A lone tryptophan lay among the leucines, glutamates and short loops that made up the binding site on the target, the Trp repressor of Spirochaeta thermophila.

Target sequence: MGKNDVRNYYNELVEAIASVDDPEKLARFFDELFTPAERARFALRWELMVLLAHGYTQREVADRLGVSLCKVTRGAKILKNPSSVTWELLERMEEAHAKKNPAQ

The starting design was a 73-residue minibinder that met this site with two helices.

Starting sequence: NDENDPSPEGSIRRRDRRALRVYREVMRKVASLLRQFEASGGDPEIGVLLEDAQDSAEMLKARAEAIAAEGRQ

Modelled complex:
Amino acid sequence: MGKNDVRNYYNELVEAIASVDDPEKLARFFDELFTPAERARFALRWELMVLLAHGYTQREVADRLGVSLCKVTRGAKILKNPSSVTWELLERMEEAHAKKNPAQ
Amino acid sequence: NDENDPSPEGSIRRRDRRALRVYREVMRKVASLLRQFEASGGDPEIGVLLEDAQDSAEMLKARAEAIAAEGRQ
Repeated sequence: MGKNDVRNYYNELVEAIASVDDPEKLARFFDELFTPAERARFALRWELMVLLAHGYTQREVADRLGVSLCKVTRGAKILKNPSSVTWELLERMEEAHAKKNPAQ
Repeated sequence: NDENDPSPEGSIRRRDRRALRVYREVMRKVASLLRQFEASGGDPEIGVLLEDAQDSAEMLKARAEAIAAEGRQ
């Protein structure tokens, strides 16, 4: 597959995801389109980012998740930009969790 | 800390408190590792852990400052 084809289809996938406003429908789409192994890798990547945002150090994250320090360092680079979209989404999810568990 | 203010100001205050709590927790790790480093006479294995914790603290401080800047807007 050529470089331009991969980039074009990736952008189209992003637009498709952004068009869905129902999380249950989006979850069904992910279940249909991606394999369980692919979904597990997505989940692991998100957990890595959550742990970093919660103050786990890079070595603590690597040890806890059983992933290479290289993968963790890549995640940490994203969060070194204090304006990253990833920070915004991580905090949006923390706020959502806090609303469901207000007695924290 | 369990303010139920649904306004944007309430959201910023909650995020700010969470960010500062996490930052303080990491700073306690840094302080502990610094004491261990000094007690050990500069053990390089502890030095690596100290640098790792300092990196985490800098990252979290920068985000906490960004949240505070949002609240001043």

All structures and binding effects described here were computed with a model, and none was measured. Each variant was compared with the template, meaning the best design up to that point. Mutated residues always belong to the binder, and their contact partners to the target.

The first variant changed phenylalanine 37 to tyrosine, at a helix 1 position with no lasting target contact. It outperformed the starting design in silico and became the template. Tyr37 also stayed clear of the target, although binder Met59 gained contact with Lys80. Any benefit of the added hydroxyl was presumably indirect.

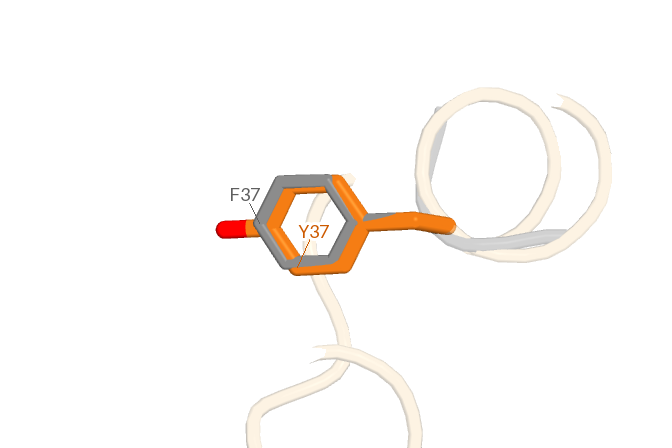
Phenylalanine 37 to tyrosine, with no target residue near enough to draw; close-ups show old side chains in gray, new ones in orange and target residues in blue. Each close-up shows one of several predicted models, with close polar atoms joined by dashes; the description keeps to bonds found in a majority of the models.

On helix 2, mutation of leucine 60 to tyrosine replaced a side chain resting against Trp87. The predicted loss was large. Tyr60 touched Leu52, Ala53, Gly55 and Trp87 and hydrogen-bonded to the backbone of Leu52 and Gly55, but binder Met59 lost Trp87 and picked up Ala76. The ring may have gained its contacts by disturbing its neighbor's fit.

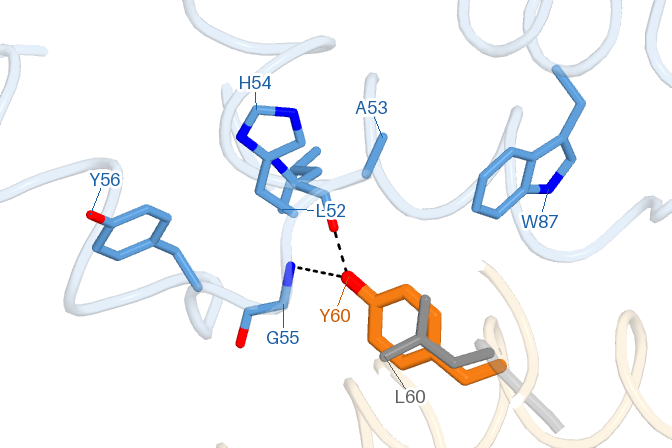
Leucine 60 to tyrosine, with target Leu52, Ala53, Gly55 and Trp87.

Changing alanine 62 to tyrosine enlarged a helix 2 residue that lay against Pro82. This variant was a much poorer predicted binder. The model could not place it reliably, perhaps because an aromatic ring did not fit so close to the proline's loop.

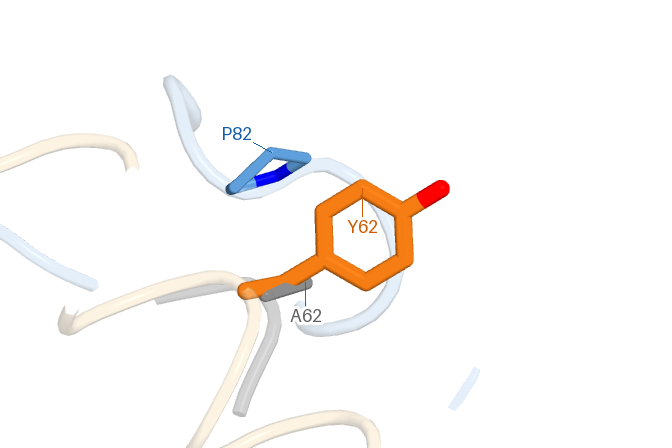
Alanine 62 to tyrosine, overlaid on the template's pose, with target Pro82.

The next variant paired alanine 53 to histidine with alanine 62 to isoleucine. On helix 2, these alanines had grazed Thr57 and rested on Pro82, respectively. The pair was predicted to be roughly neutral. His53 settled against Thr57, Ile62 kept Pro82, and binder Ser56 gained a hydrogen bond to the Gly55 backbone. Binder Lys29, Val48 and Asp52 lost interactions with Glu60, Arg59 and Thr57, so gains and losses may have cancelled. The template was kept.

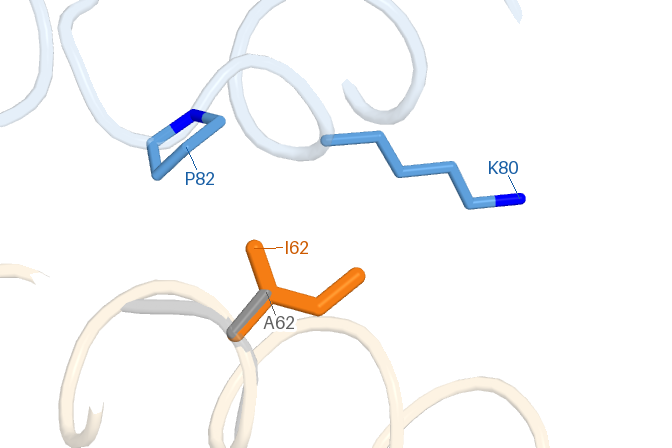
Alanine 62 to isoleucine, with target Lys80 and Pro82.

Mutation of arginine 18 to leucine altered a helix 1 residue that leaned on Glu94 and formed a salt bridge with Glu95. Predicted affinity was far lower. Leu18 still touched Glu94, but the salt bridge was gone, as were the contacts of binder Ser11 with Glu95 and binder Ala62 with Pro82. This acidic stretch probably needed a positive partner.

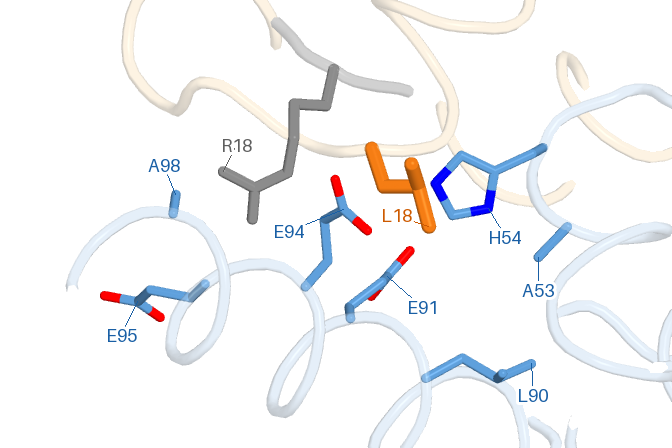
Arginine 18 to leucine, with target residues including Glu91, Glu94 and Glu95.

Changing valine 26 to isoleucine added one carbon where helix 1 met Gly55. The variant underperformed badly in silico. Ile26 only brushed Gly55 and Thr57, while binder Arg63 gained side-chain contact with Pro82. Glycine lets a partner come very close, and the longer side chain may have spoiled that approach.

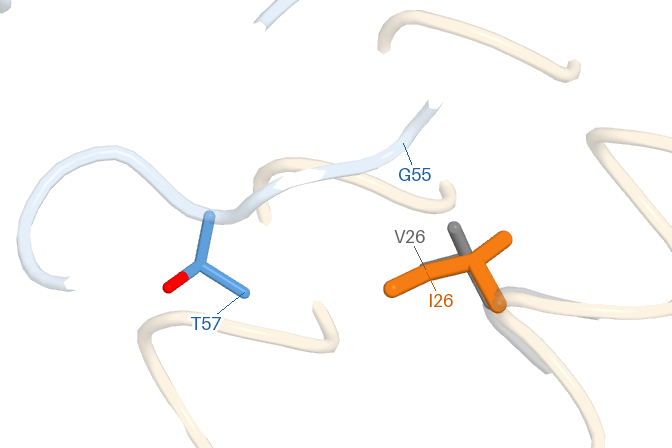
Valine 26 to isoleucine, with target Gly55 and Thr57.

Mutation of aspartate 52 to arginine reversed a charge on helix 2. The aspartate had sat against Thr57 and Arg59, hydrogen-bonding to Thr57 and the Arg59 backbone and forming a salt bridge with Arg59. The change was predicted to be strongly deleterious. No dependable complex emerged, plausibly because the carboxylate's bonds were lost and a positive charge now faced Arg59.

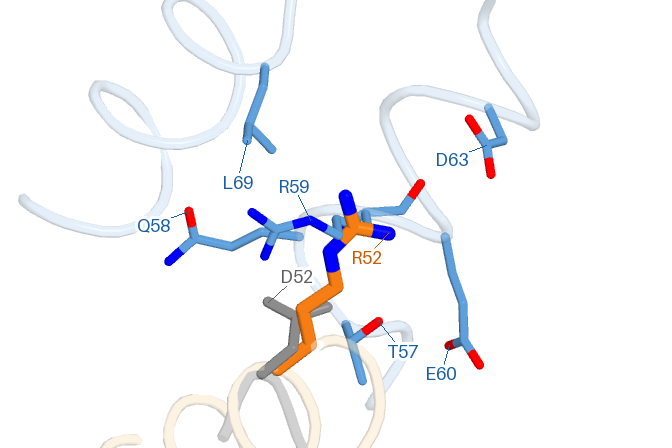
Aspartate 52 to arginine, overlaid on the template's pose, with target residues including Thr57, Gln58 and Arg59.

Changing aspartate 52 to tryptophan put a large ring at the same contact with Thr57 and Arg59. This too gave a large predicted loss. The binding mode was uncertain, and the indole presumably could not replace a compact, charged hydrogen-bond acceptor.

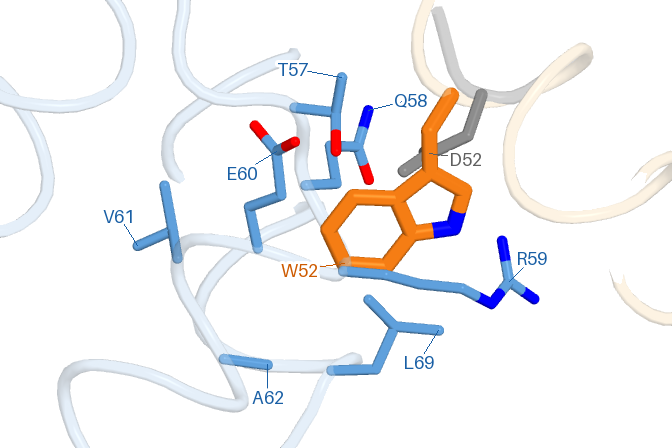
Aspartate 52 to tryptophan, overlaid on the template's pose, with target residues including Thr57, Arg59 and Glu60.

Another variant combined serine 11 to arginine with serine 56 to leucine. Ser11 on helix 1 had touched and hydrogen-bonded to Glu95, and Ser56 on helix 2 had lain against Thr57. Predicted affinity was much lower. The model found no convincing arrangement, and the effects of the two larger side chains could not be separated.

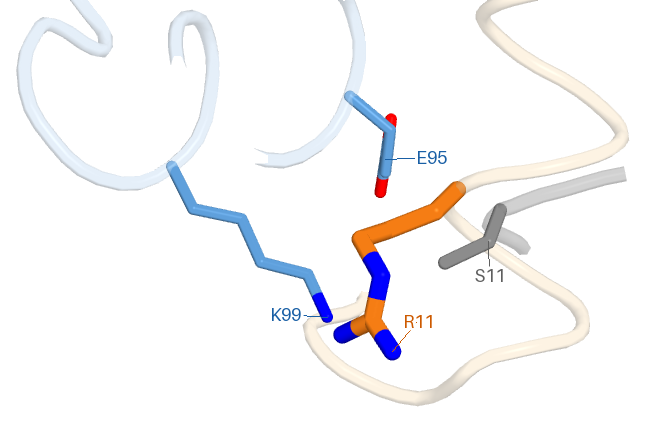
Serine 11 to arginine, overlaid on the template's pose, with target Glu95 and Lys99.

Mutation of valine 22 to leucine lengthened the helix 1 residue beside His54. The result was a poorer predicted binder. Leu22 kept His54, and binder Asp52 and Ser56 gained contacts with Gln58 and the Gly55 backbone. However, binder Met59 lost Lys80 and binder Leu60 lost Trp87, suggesting that the extra length shifted how helix 2 sat.

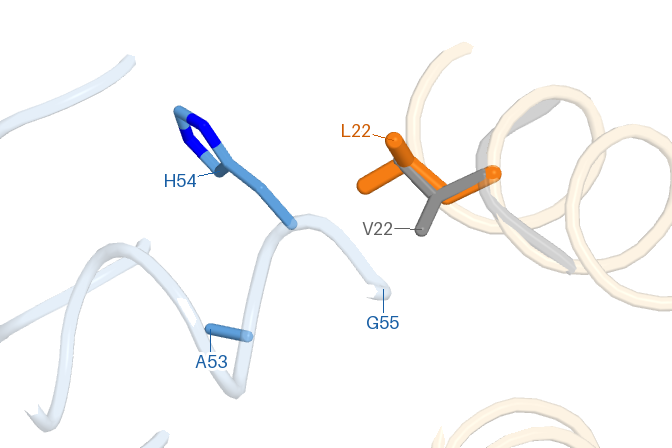
Valine 22 to leucine, with target Ala53, His54 and Gly55.

Changing serine 11 to tyrosine replaced the small hydrogen-bonding partner of Glu95. This brought a predicted gain, and the variant became the template. Tyr11 lay against Glu95 without the hydrogen bond, and binder Arg18 added close contact with the same glutamate, though binder Leu60 lost Trp87. The ring may have covered more of the target helix than serine could.

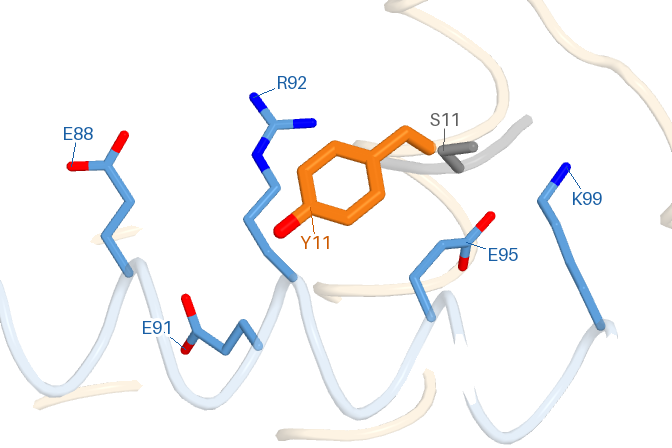
Serine 11 to tyrosine, with target residues including Glu88, Glu95 and Lys99.

Lysine 29 to tyrosine was then tried with aspartate 52 to alanine. Lys29 on helix 1 had formed a salt bridge with Glu60, while Asp52 had touched Thr57 and paired with Arg59. Together the mutations were predicted to be highly deleterious. The complex could not be modelled with confidence. Losing both charge pairs was a likely cause, but neither mutation was tested alone.

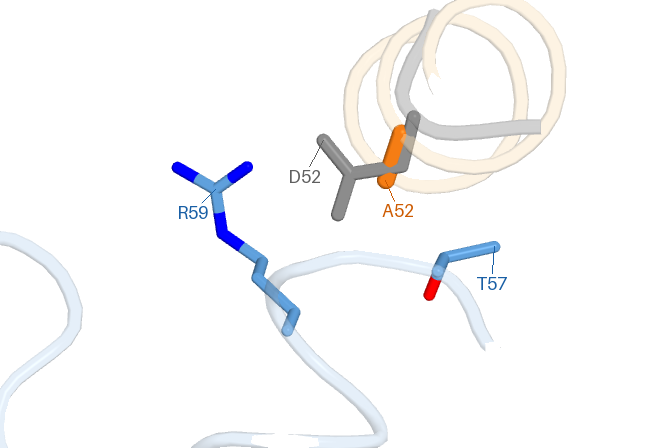
Aspartate 52 to alanine, overlaid on the template's pose, with target Thr57 and Arg59.

Mutation of tyrosine 11 to arginine exchanged the ring on Glu95 for a positive side chain. The variant underperformed the template in silico. Arg11 ended up near the like-charged Lys99, so repulsion may have added to the loss of the ring's contact, despite the glutamates nearby.

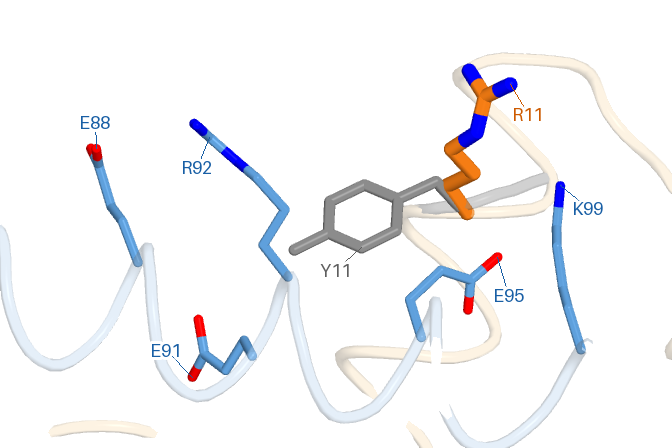
Tyrosine 11 to arginine, with target residues including Glu95 and Lys99.

Changing glutamate 9 to leucine affected a helix 1 position without a persistent target contact. Predicted affinity was essentially unchanged, and the template stayed. Leu9 found no partner either, which probably explained why its chemistry mattered little.

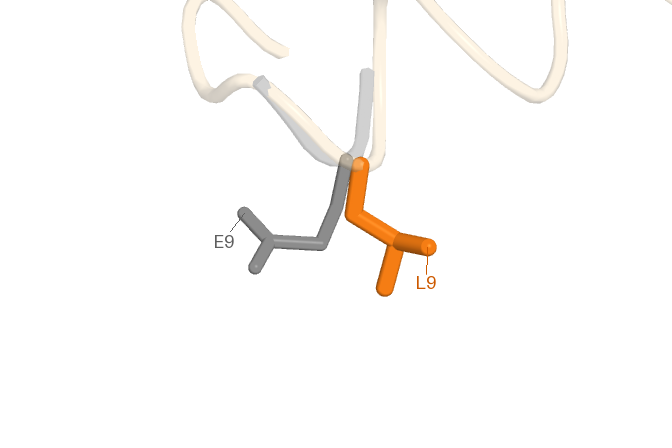
Glutamate 9 to leucine, with no target residue near enough to draw.

Mutation of aspartate 52 to leucine put a similarly shaped, nonpolar residue in place of the partner of Thr57 and Arg59. It was a far poorer predicted binder. Its position on the target was again unresolved, suggesting that the position depended on the carboxylate itself and that bulk alone did not explain the earlier losses.

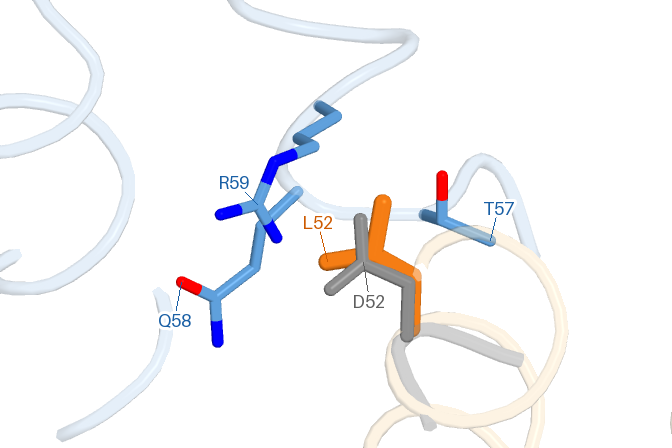
Aspartate 52 to leucine, overlaid on the template's pose, with target Thr57, Gln58 and Arg59.

Tyrosine 11 to arginine was next combined with alanine 62 to phenylalanine, changing the residues against Glu95 and Pro82. A large predicted loss followed. Both new side chains kept those partners, but binder Met59 lost Lys80. Since Arg11 alone had cost less, Phe62 probably contributed, consistent with the tyrosine tried there.

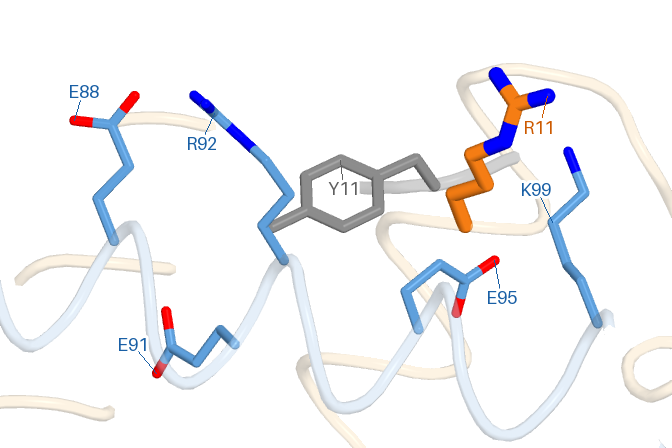
Tyrosine 11 to arginine in the double variant, with target residues including Glu91, Glu95 and Lys99.

On helix 1, arginine 15 to lysine was paired with aspartate 16 to tyrosine. Arg15 had rested on Glu91, whereas Asp16 had no regular partner. The pair was predicted to be beneficial, and both mutations entered the template. Lys15 kept Glu91 and formed a salt bridge with Glu88, Tyr16 stayed off the target, and binder Ala66 gained Pro82. The new salt bridge or the removal of a negative charge could have helped, but neither was isolated.

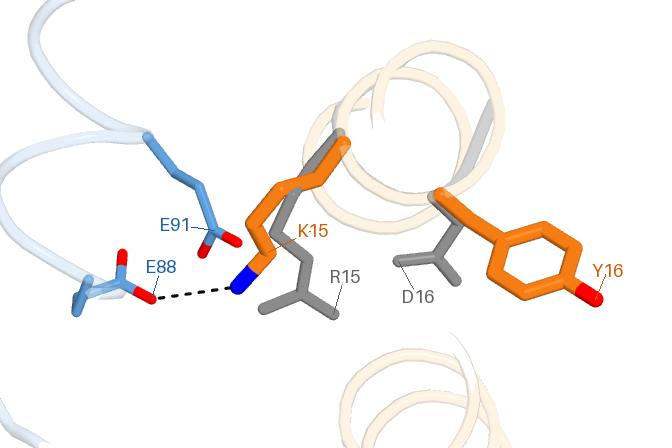
Arginine 15 to lysine and aspartate 16 to tyrosine, with target Glu88 and Glu91.

Changing arginine 14 to histidine replaced a helix 1 residue that formed a salt bridge with Glu95. Predicted affinity was lower. His14 hydrogen-bonded to Glu95, and binder Lys15 gained a salt bridge with Glu91, while binder Asp52 lost a hydrogen bond to Thr57. A shorter, mostly neutral histidine was probably a weaker partner for the glutamate.

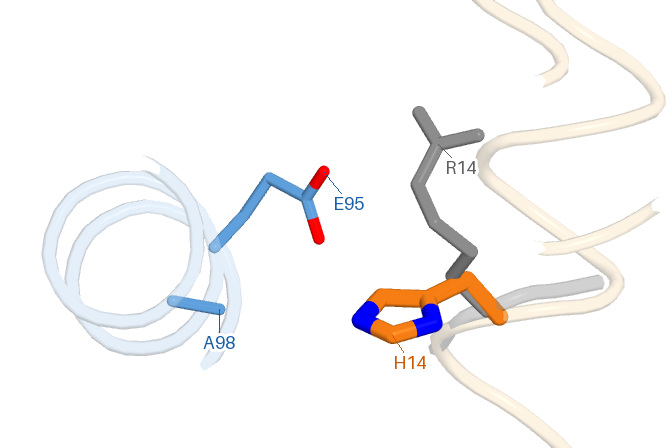
Arginine 14 to histidine, with target Glu95 and Ala98.

The best design overall carried serine 11 to tyrosine, arginine 15 to lysine, aspartate 16 to tyrosine and phenylalanine 37 to tyrosine. It far outperformed the starting design in silico, and its interface was modelled with confidence.

Final sequence: NDENDPSPEGYIRRKYRRALRVYREVMRKVASLLRQYEASGGDPEIGVLLEDAQDSAEMLKARAEAIAAEGRQ

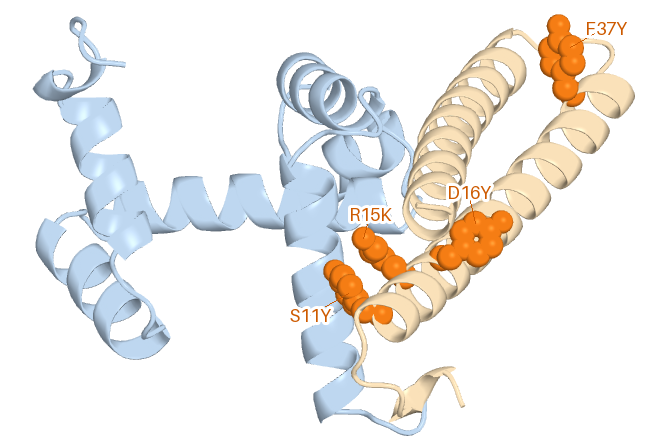
The final complex, with the target in pale blue, the binder in pale orange and the side chains that differ from the start as orange spheres.

For this target, the predictions favored a binder with aspartate at position 52, facing Thr57 and Arg59, and positive side chains along the acidic helix. Binder Arg14 and Arg18 paired with Glu95, Lys15 with Glu88, and Arg63 with Glu88 and Glu91, while position 11 did best as tyrosine. Compact valines at 22 and 26 suited target His54 and Gly55. Binder Met59 covered Leu79, Lys80 and Trp87, and binder Lys29 paired with Glu60, though neither was tested alone. Alanine at 62 suited Pro82, with isoleucine tolerated in a double variant. The predictions argued against replacing Asp52, removing the charge at 14 or 18, putting arginine at 11, enlarging either valine, or placing aromatic rings at 60 or 62, even where a larger residue made more contacts.